# Tuning a nanobody against a Chelativorans DUF982 protein

A histidine stands out on one helix of this target, a DUF982 domain-containing protein from unclassified Chelativorans. Around it lies a largely hydrophobic surface of helices and loops, and the binder facing it is a 121-residue nanobody (VHH).

Target sequence: MYNPSAKTVLHSVFTGMQIGAWSEPVLIRIGGPGGATDNVDSALEAIQVLVHQWPVHGGALHAEALAICFDVVDGNPDIEAARAAFIAAAEEADILA

Starting nanobody: EVQLVESGGGLVQAGGFLRLSCELRGSIVRYYTVAWFRQAPGKEREFVAGMGIFPGYAEFVKGRFTISRDNAKSTVYLQMSSLKPEDTAIYFCARLDNLLVSSSSDDYDYWGRGTQVTVSS

Predicted starting complex, target first:
């Protein structure tokens, strides 16, 4: 009945939280033309991508997007500003789909 | 080089307190989940608590342990109270490249060497 892994995570009140969910997905293509597209739906997902999946050609806009997305996760309500910053970073990295 | 360095283990009487520390070196701690697992002799490694964006706890903890993070020191703490002989184990910290805690040890990519906690009756 209980899967200890799943129940433990769910019981920590992690369930149902969407941290910094923005109005429309941002579509990115990490592998560039011909690669699979990924939806990024929130500031939290954006941080995952900016930190763990970003191409080596980051820049000033990458750093700015990361800072703004963390501000949203920390409670700043300007979610759409974080979305715009993420789009700008994705354009800078040439991975905006 | 990524390293996780545990400290704070030791011998304590039942009902006692310990604070474990896990320093994450070679990574910015707030970008990762750092979690504690434990392993008693002859048993499988089991999730205890983790700190990503939010803390997560195993059911057996039942409020006895508190996890916290100090980003400036790159360190995650496990404050253990009301310790029982059943808590005797080697405690390992581990890193996950996801900000959401997982209770599956297979999801963690780097592990510390562990610190022994022994709770005497």
């Amino acid at each position: 009945m209980y899967n200890p892994s799943a129940k433990t995570v769910l019981h920590s009140v992690f369930t149902g939280m969407q941290i910094g969910a923005w109005s429309e997905p941002v579509l990115i293509r990490i592998g560039g033309p011909g690669g699979a597209t990924d939806n990024v739906d929130s500031a939290l997902e954006a941080i995952q991508v900016l930190v763990h999946q970003w191409p080596v050609h980051g820049g000033a806009l990458h750093a700015e997007a990361l800072a703004i997305c963390f501000d949203v996760v920390d409670g700043n309500p300007d979610i759409e500003a974080a979305r715009a910053a993420f789009i700008a970073a994705a354009e800078e990295a040439d991975i905006l789909a | 080089e990524v390293q996780l360095v545990e400290s704070g283990g030791g011998l304590v009487q039942a009902g006692g307190f310990l604070r474990l520390s896990c320093e994450l070196r070679g990574s910015i701690v707030r970008y990762y989940t750092v979690a504690w697992f434990r392993q008693a002799p002859g048993k499988e490694r089991e999730f205890v608590a983790g700190m990503g964006i939010f803390p997560g706890y195993a059911e057996f903890v039942k409020g006895r342990f508190t996890i916290s993070r100090d980003n400036a020191k790159s360190t995650v703490y496990l404050q253990m109270s009301s310790l029982k002989p059943e808590d005797t184990a080697i405690y390992f910290c581990a890193r996950l490249d996801n900000l959401l805690v997982s209770s599956s040890s297979d999801d963690y990519d780097y592990w510390g060497r562990g610190t022994q906690v022994t709770v005497s009756s």

Residues are numbered sequentially along each chain, not by an antibody scheme. All structures and outcomes here are computed predictions of the interface, not measurements.

At the start, the binder's CDR1 puts R30 against target F70, Y31 against target V51 and F70, and Y32 against the histidine, target H52. In CDR2, I53 rests on target L44 and V73, and F54 on the target's loop residues F14 and I19. In CDR3, D97 meets target H52, N98 hydrogen-bonds to target Q48, L99 lies on target I47 and Q48, and L100 touches target F14. Each trial changes the working design, meaning the best one so far.

## Trial 1: Y31L and N98Y

With Y31L in CDR1 and N98Y in CDR3, predicted binding is weaker. Y31 had covered target V51 and F70 while its backbone hydrogen-bonded to target H52, and N98 had bonded to target Q48. The variant has no reliable pose, so its contacts can't be read. Losing either the ring or the amide could be responsible, and the starting design stays.

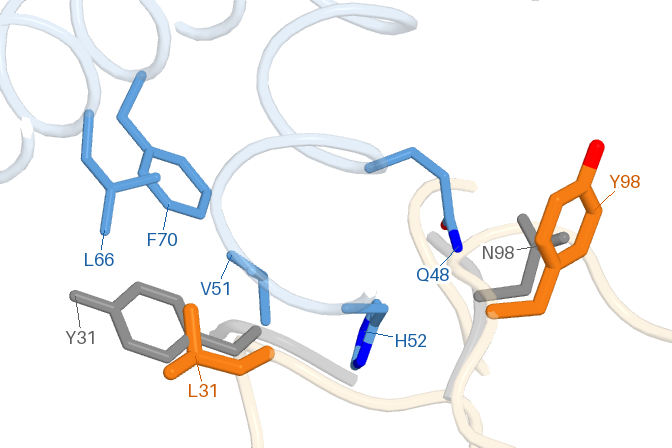
Y31L and N98Y near target Q48, V51, H52 and F70, with old side chains in gray, new ones in orange and target residues in blue. Here and below, any dashes link polar atoms that lie close in one sampled model; a bond that most other predictions lack is treated as absent in the text.

## Trial 2: Y32F and F54L

Making Y32F in CDR1 and F54L in CDR2 leaves predicted affinity about level. F32 still lies against target H52, which suggests the tyrosine hydroxyl is dispensable. L54 only grazes target Y2, F14 and M17, where the phenyl ring had settled on F14 and I19. The pose moves, and binder S103 gains a hydrogen bond to the backbone of target T8, perhaps offsetting the looser fit. Neither change is kept.

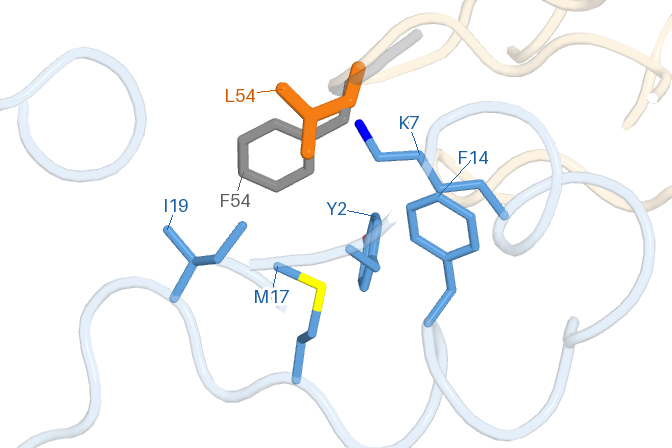
F54L beside target Y2, F14, M17 and I19.

## Trial 3: Y31I and Y32L

The CDR1 pair Y31I and Y32L underperforms in silico. It removes both the ring on target V51 and F70 and the ring on target H52, and no dependable pose emerges. Branched side chains are hydrophobic but lack a broad flat face, which this surface may need. The working design stands.

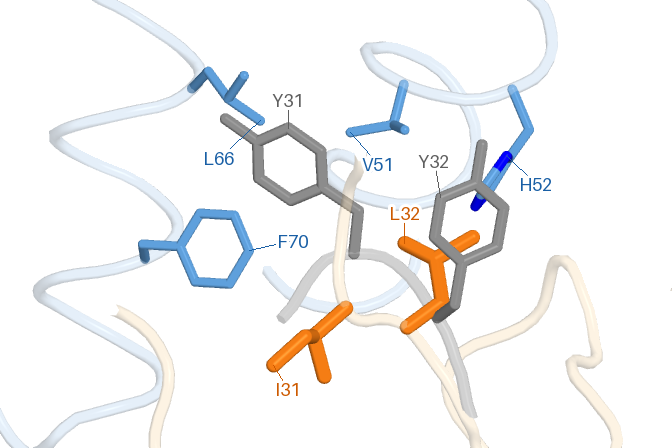
Y31I and Y32L, laid onto the earlier pose, near target V51, H52, L66 and F70.

## Trial 4: R30L and E59R

R30L in CDR1 with E59R in CDR2 is about even by the score. L30 extends the arginine's contact with target F70 to L66 and A67, while position 59 has no lasting contact either way. As the binder shifts, its R69 reaches target F70 and its Y31 reaches target H62. However, Y31 gives up target F70 and the bond to H52, and Y32 also leaves H52. The gains and losses seem to cancel, and the changes are dropped.

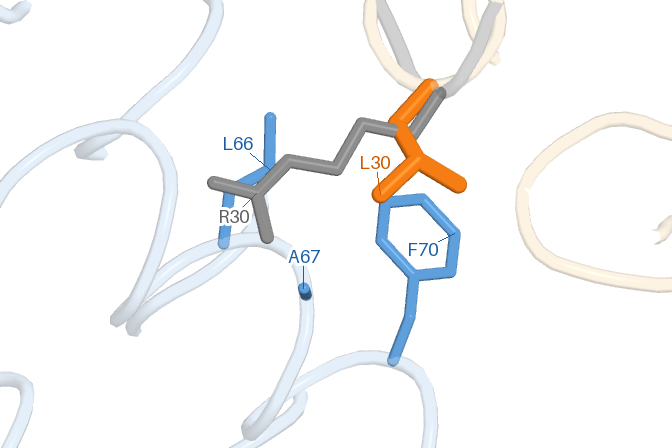
R30L against target L66, A67 and F70, with the old binder laid onto the new pose.

## Trial 5: Y57H and S103V

Predicted binding hardly moves with Y57H in CDR2 and S103V in CDR3. Neither residue at 57 holds a steady contact. In a shifted pose, position 103 trades a glancing touch on target A6 for one on target Y2. Both positions look peripheral, and the working design is unchanged.

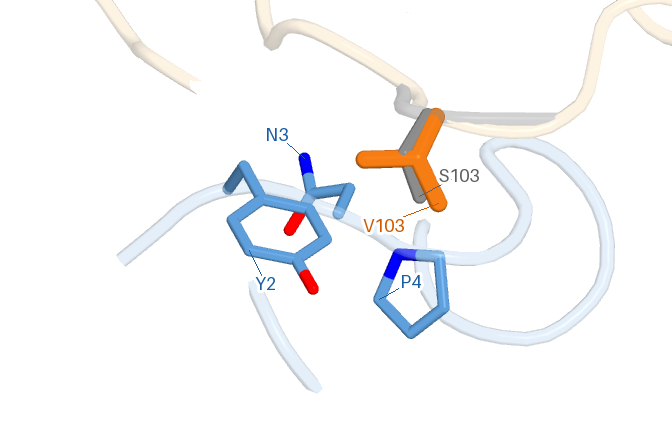
S103V near target Y2, N3 and P4, with the old binder laid onto the new pose.

## Trial 6: Y57F and S104N

Y57F in CDR2 plus S104N in CDR3 performs much like the working design in silico. The pose shifts and F57 brushes target V9, while position 104 makes no consistent contact before or after. Such conservative changes at the margin have little to act on, and neither is carried forward.

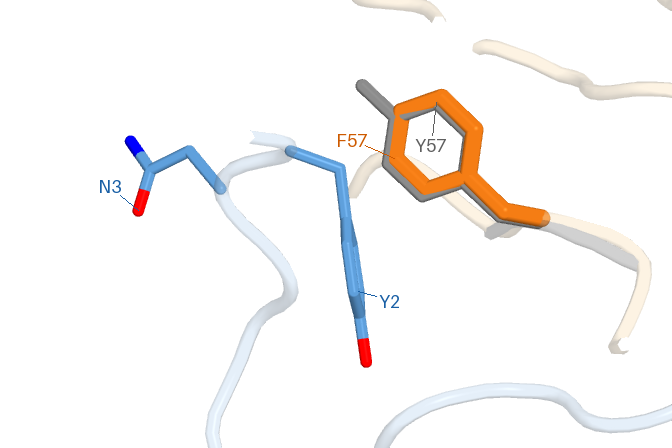
Y57F near target Y2 and N3, with the old binder laid onto the new pose.

## Trial 7: Y32L and V101M

When Y32L in CDR1 is paired with V101M in CDR3, predicted affinity decreases. Y32 had rested on target H52 and V101 had only skimmed target F14, and the variant can't be placed with confidence. Both designs containing L32 have fared worse while the one with F32 held level. That points toward a ring at 32, although V101M could also contribute. Both changes are discarded.

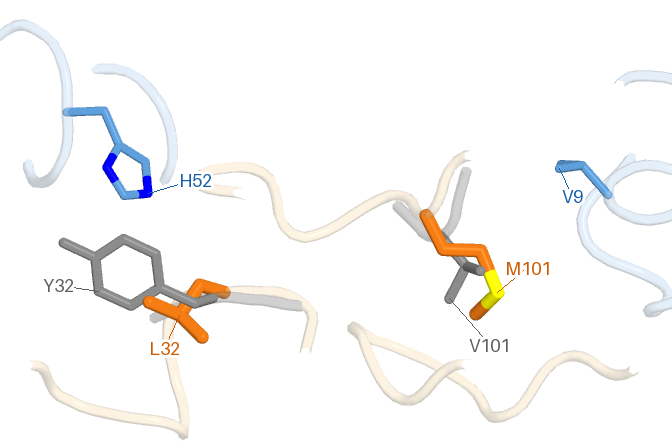
V101M and Y32L, laid onto the earlier pose, near target V9 and H52.

## Trial 8: Y31L and L100E

Combining Y31L in CDR1 with L100E in CDR3 is inferior by the score. Again the ring on target V51 and F70 goes, and a carboxylate now replaces the leucine on target F14. Burying a charge against a phenyl ring is usually costly, but with no trustworthy pose the two effects can't be separated. The starting sequence remains the working design.

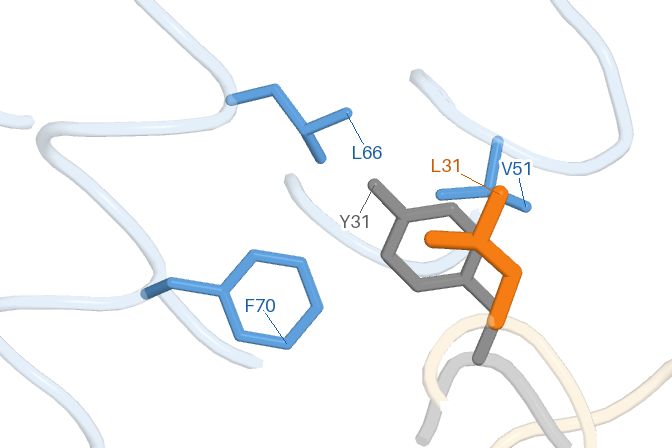
Y31L near target V51, L66 and F70.

## Trial 9: N98Q and S102Y

With N98Q and S102Y, both in CDR3, predicted binding is stronger. The pose adjusts, and Q98 only brushes target Q48 and H52, losing the hydrogen bond that N98 made to Q48. S102 had scarcely reached target V9, whereas Y102 lies against target H11. The added aromatic surface is a plausible source of the gain, though it isn't tested alone. Both changes enter the working design.

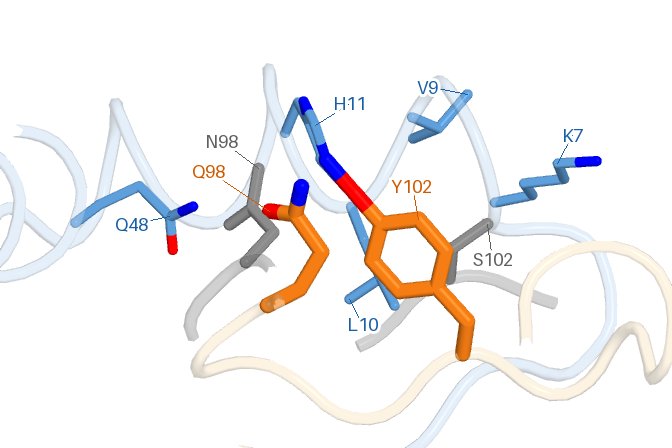
N98Q and S102Y with target V9, H11 and Q48.

## Trial 10: I53V and F54R

The CDR2 changes I53V and F54R together outperform the working design in silico. With some movement of the pose, the smaller V53 still covers target L44 and V73. R54 keeps the phenylalanine's contacts with target F14 and I19 and adds a hydrogen bond to the backbone of target V73. Arginine may suit this spot because its long stem can lie on hydrophobic residues while its tip donates hydrogen bonds. Both changes are kept.

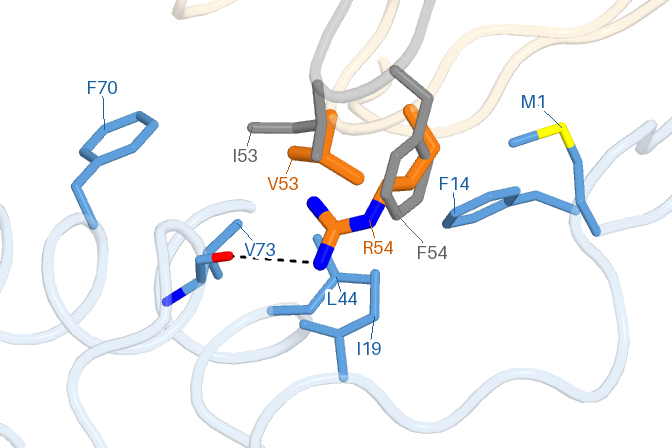
F54R and I53V among target F14, I19, L44 and V73.

## Trial 11: R54K and S103E

Predicted affinity decreases with R54K in CDR2 and S103E in CDR3. K54 retains target I19 but loses F14 and the bond to the V73 backbone. Position 103 just grazes target V13 in both versions. The visible losses are at 54, suggesting that positive charge alone can't replace the guanidinium group, though the new glutamate may also matter. The working design keeps R54 and S103.

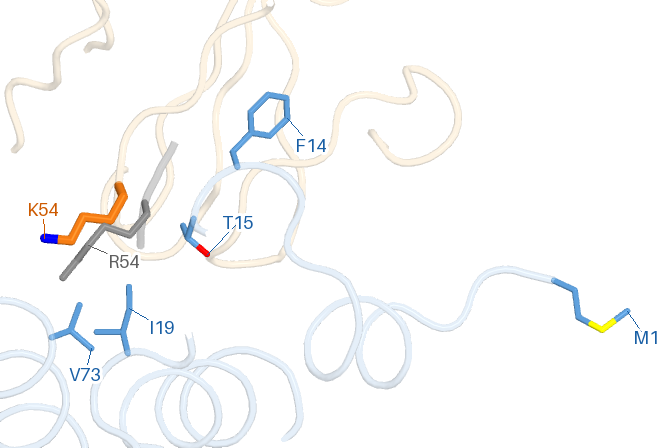
R54K near target F14, I19 and V73.

## Trial 12: V101D and Y102G

V101D and Y102G in CDR3 make predicted binding much weaker. In the working design, V101 now sits on target V13 and shares a backbone-to-backbone hydrogen bond with it, while Y102 rests on target S12. The variant yields no reliable pose. A charge beside the target's valine, a lost ring and a floppier backbone could each loosen the hold on this loop. Neither change is retained.

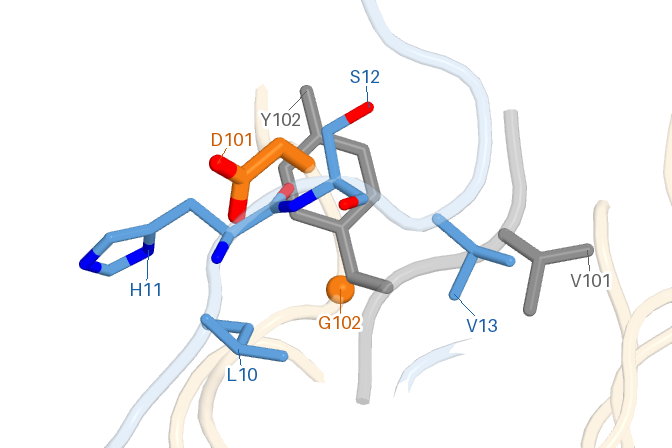
V101D and Y102G, laid onto the earlier pose, beside target H11, S12 and V13.

## Trial 13: Y32T and P55L

The variant with Y32T in CDR1 and P55L in CDR2 is far inferior by the score. Threonine removes the ring that met target H52, and the complex can't be modelled with confidence. P55 had no steady contact, but proline restricts the backbone and may help position the neighboring R54. Either loss could matter, and the working design stays.

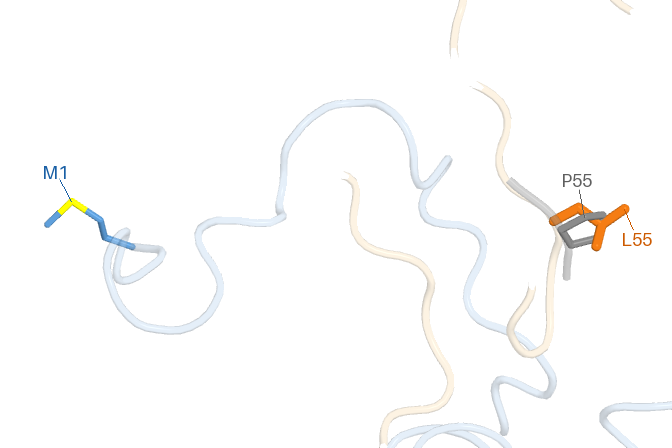
P55L near target M1.

## Trial 14: Y31R and G56S

With Y31R in CDR1 and G56S in CDR2, predicted affinity decreases sharply. Y31 had spanned target V51, L66 and F70, with its backbone bonded to H52, whereas G56 had only skimmed target V13. No convincing pose remains. Arginine is probably a poor match for that hydrophobic patch, and serine might also disturb the CDR2 turn. Both changes are set aside.

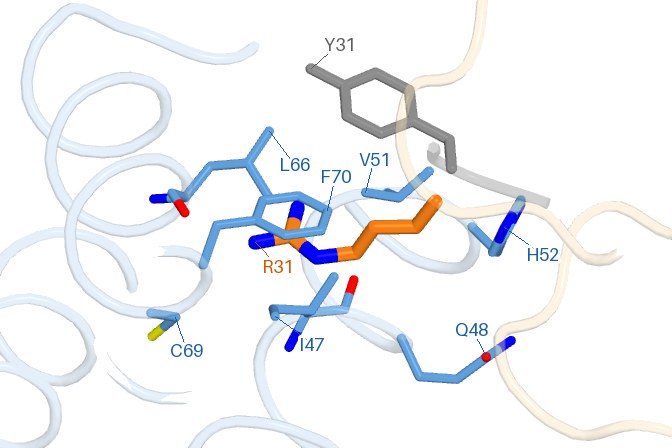
Y31R, laid onto the earlier pose, near target V51, H52, L66 and F70.

## Trial 15: Q98R and L100W

Q98R and L100W in CDR3 give a design that is superior by the score. L100 had rested only on target F14. In a shifted pose, W100 spreads across target F14, M17, L44, E45 and Q48, bridging loop and helices. R98 makes only light contact with target Y2 and Q48, much as Q98 did with Q48 and H52. The broad indole ring is the likelier contributor, and both changes join the working design.

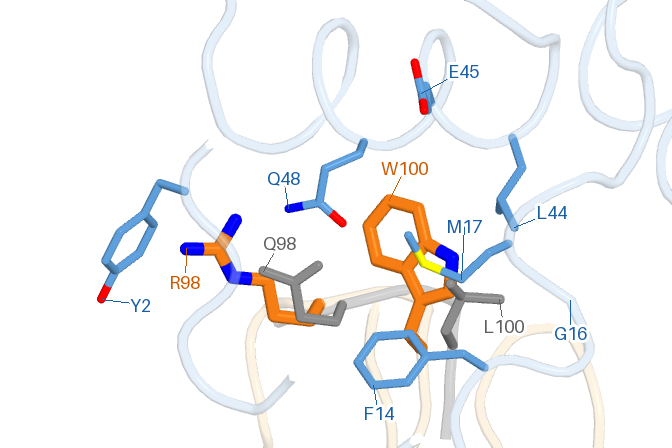
L100W and Q98R with target Y2, F14, M17, L44, E45 and Q48.

## Trial 16: W100L and Y102S

Restoring two starting CDR3 residues, through W100L and Y102S, makes predicted binding weaker. L100 reaches only target G16 and L44, and S102 merely brushes target V13 and F14, where Y102 had come to rest on V13. The pose moves so that binder D97 gains a backbone hydrogen bond to target H52, and binder R98 settles on target Q48 as L99 leaves it. These new contacts apparently can't replace the pair of rings, so W100 and Y102 stay.

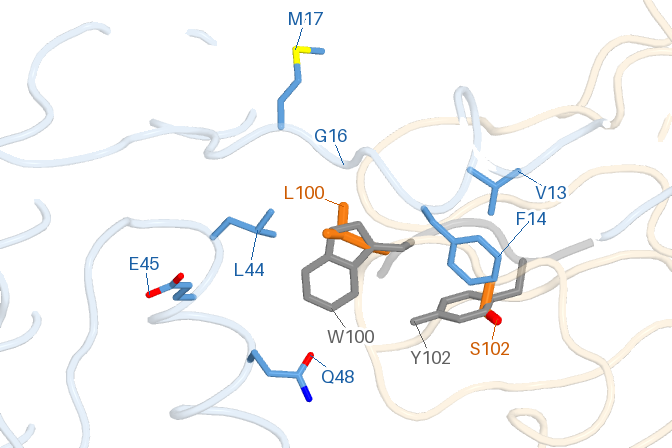
W100L and Y102S near target V13, F14, G16 and L44.

## Trial 17: Y32S and V101Y

Y32S in CDR1 with V101Y in CDR3 underperforms by a wide margin in silico. S32 loses the contact with target H52. V101 has no steady contact in the current working design, and Y101 only grazes target S12 and F14. The pose also shifts, taking binder Y31 off target L66 and binder W100 off target E45. This again fits a need for a ring at 32, though the bulk at 101 may share the blame. Neither change is adopted.

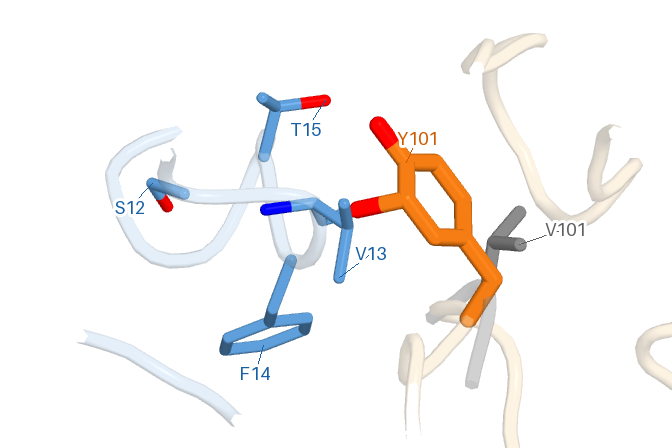
V101Y beside target S12, V13 and F14.

## What this target wants from a binder

The best design comes from trial 15 and differs from the start by I53V, F54R, N98R, L100W and S102Y. Its predicted binding is much stronger than the starting nanobody's, with moderate confidence in the modelled interface.

Final nanobody: EVQLVESGGGLVQAGGFLRLSCELRGSIVRYYTVAWFRQAPGKEREFVAGMGVRPGYAEFVKGRFTISRDNAKSTVYLQMSSLKPEDTAIYFCARLDRLWVYSSSDDYDYWGRGTQVTVSS

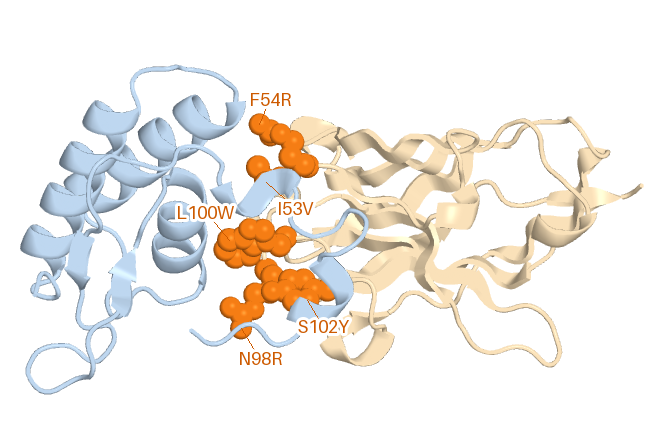
The final complex, with the target in pale blue, the binder in pale orange and side chains that differ from the start as orange spheres.

The changes all came in pairs, so the preferences at single positions are inferences. In CDR1, the predictions favor tyrosine at 31, over target V51, L66 and F70, and an aromatic ring at 32, against target H52. In CDR2, they favor a compact hydrophobic residue at 53, on target L44 and V73, and arginine at 54, lying on target I19 and bonding to the V73 backbone.

In CDR3, they favor tryptophan at 100, between target F14 and the L44 to Q48 stretch of helix, and tyrosine at 102, along the target loop around V13. Binder D97 and L99 make backbone hydrogen bonds to target Q48, and L99 also covers target L44 and I47, but neither position was varied. Positions 57, 59 and 104 appear to contribute little.

The predictions argue against non-aromatic residues at 31 or 32, lysine at 54, acidic residues at 100 or 101, and shrinking the rings at 100 and 102.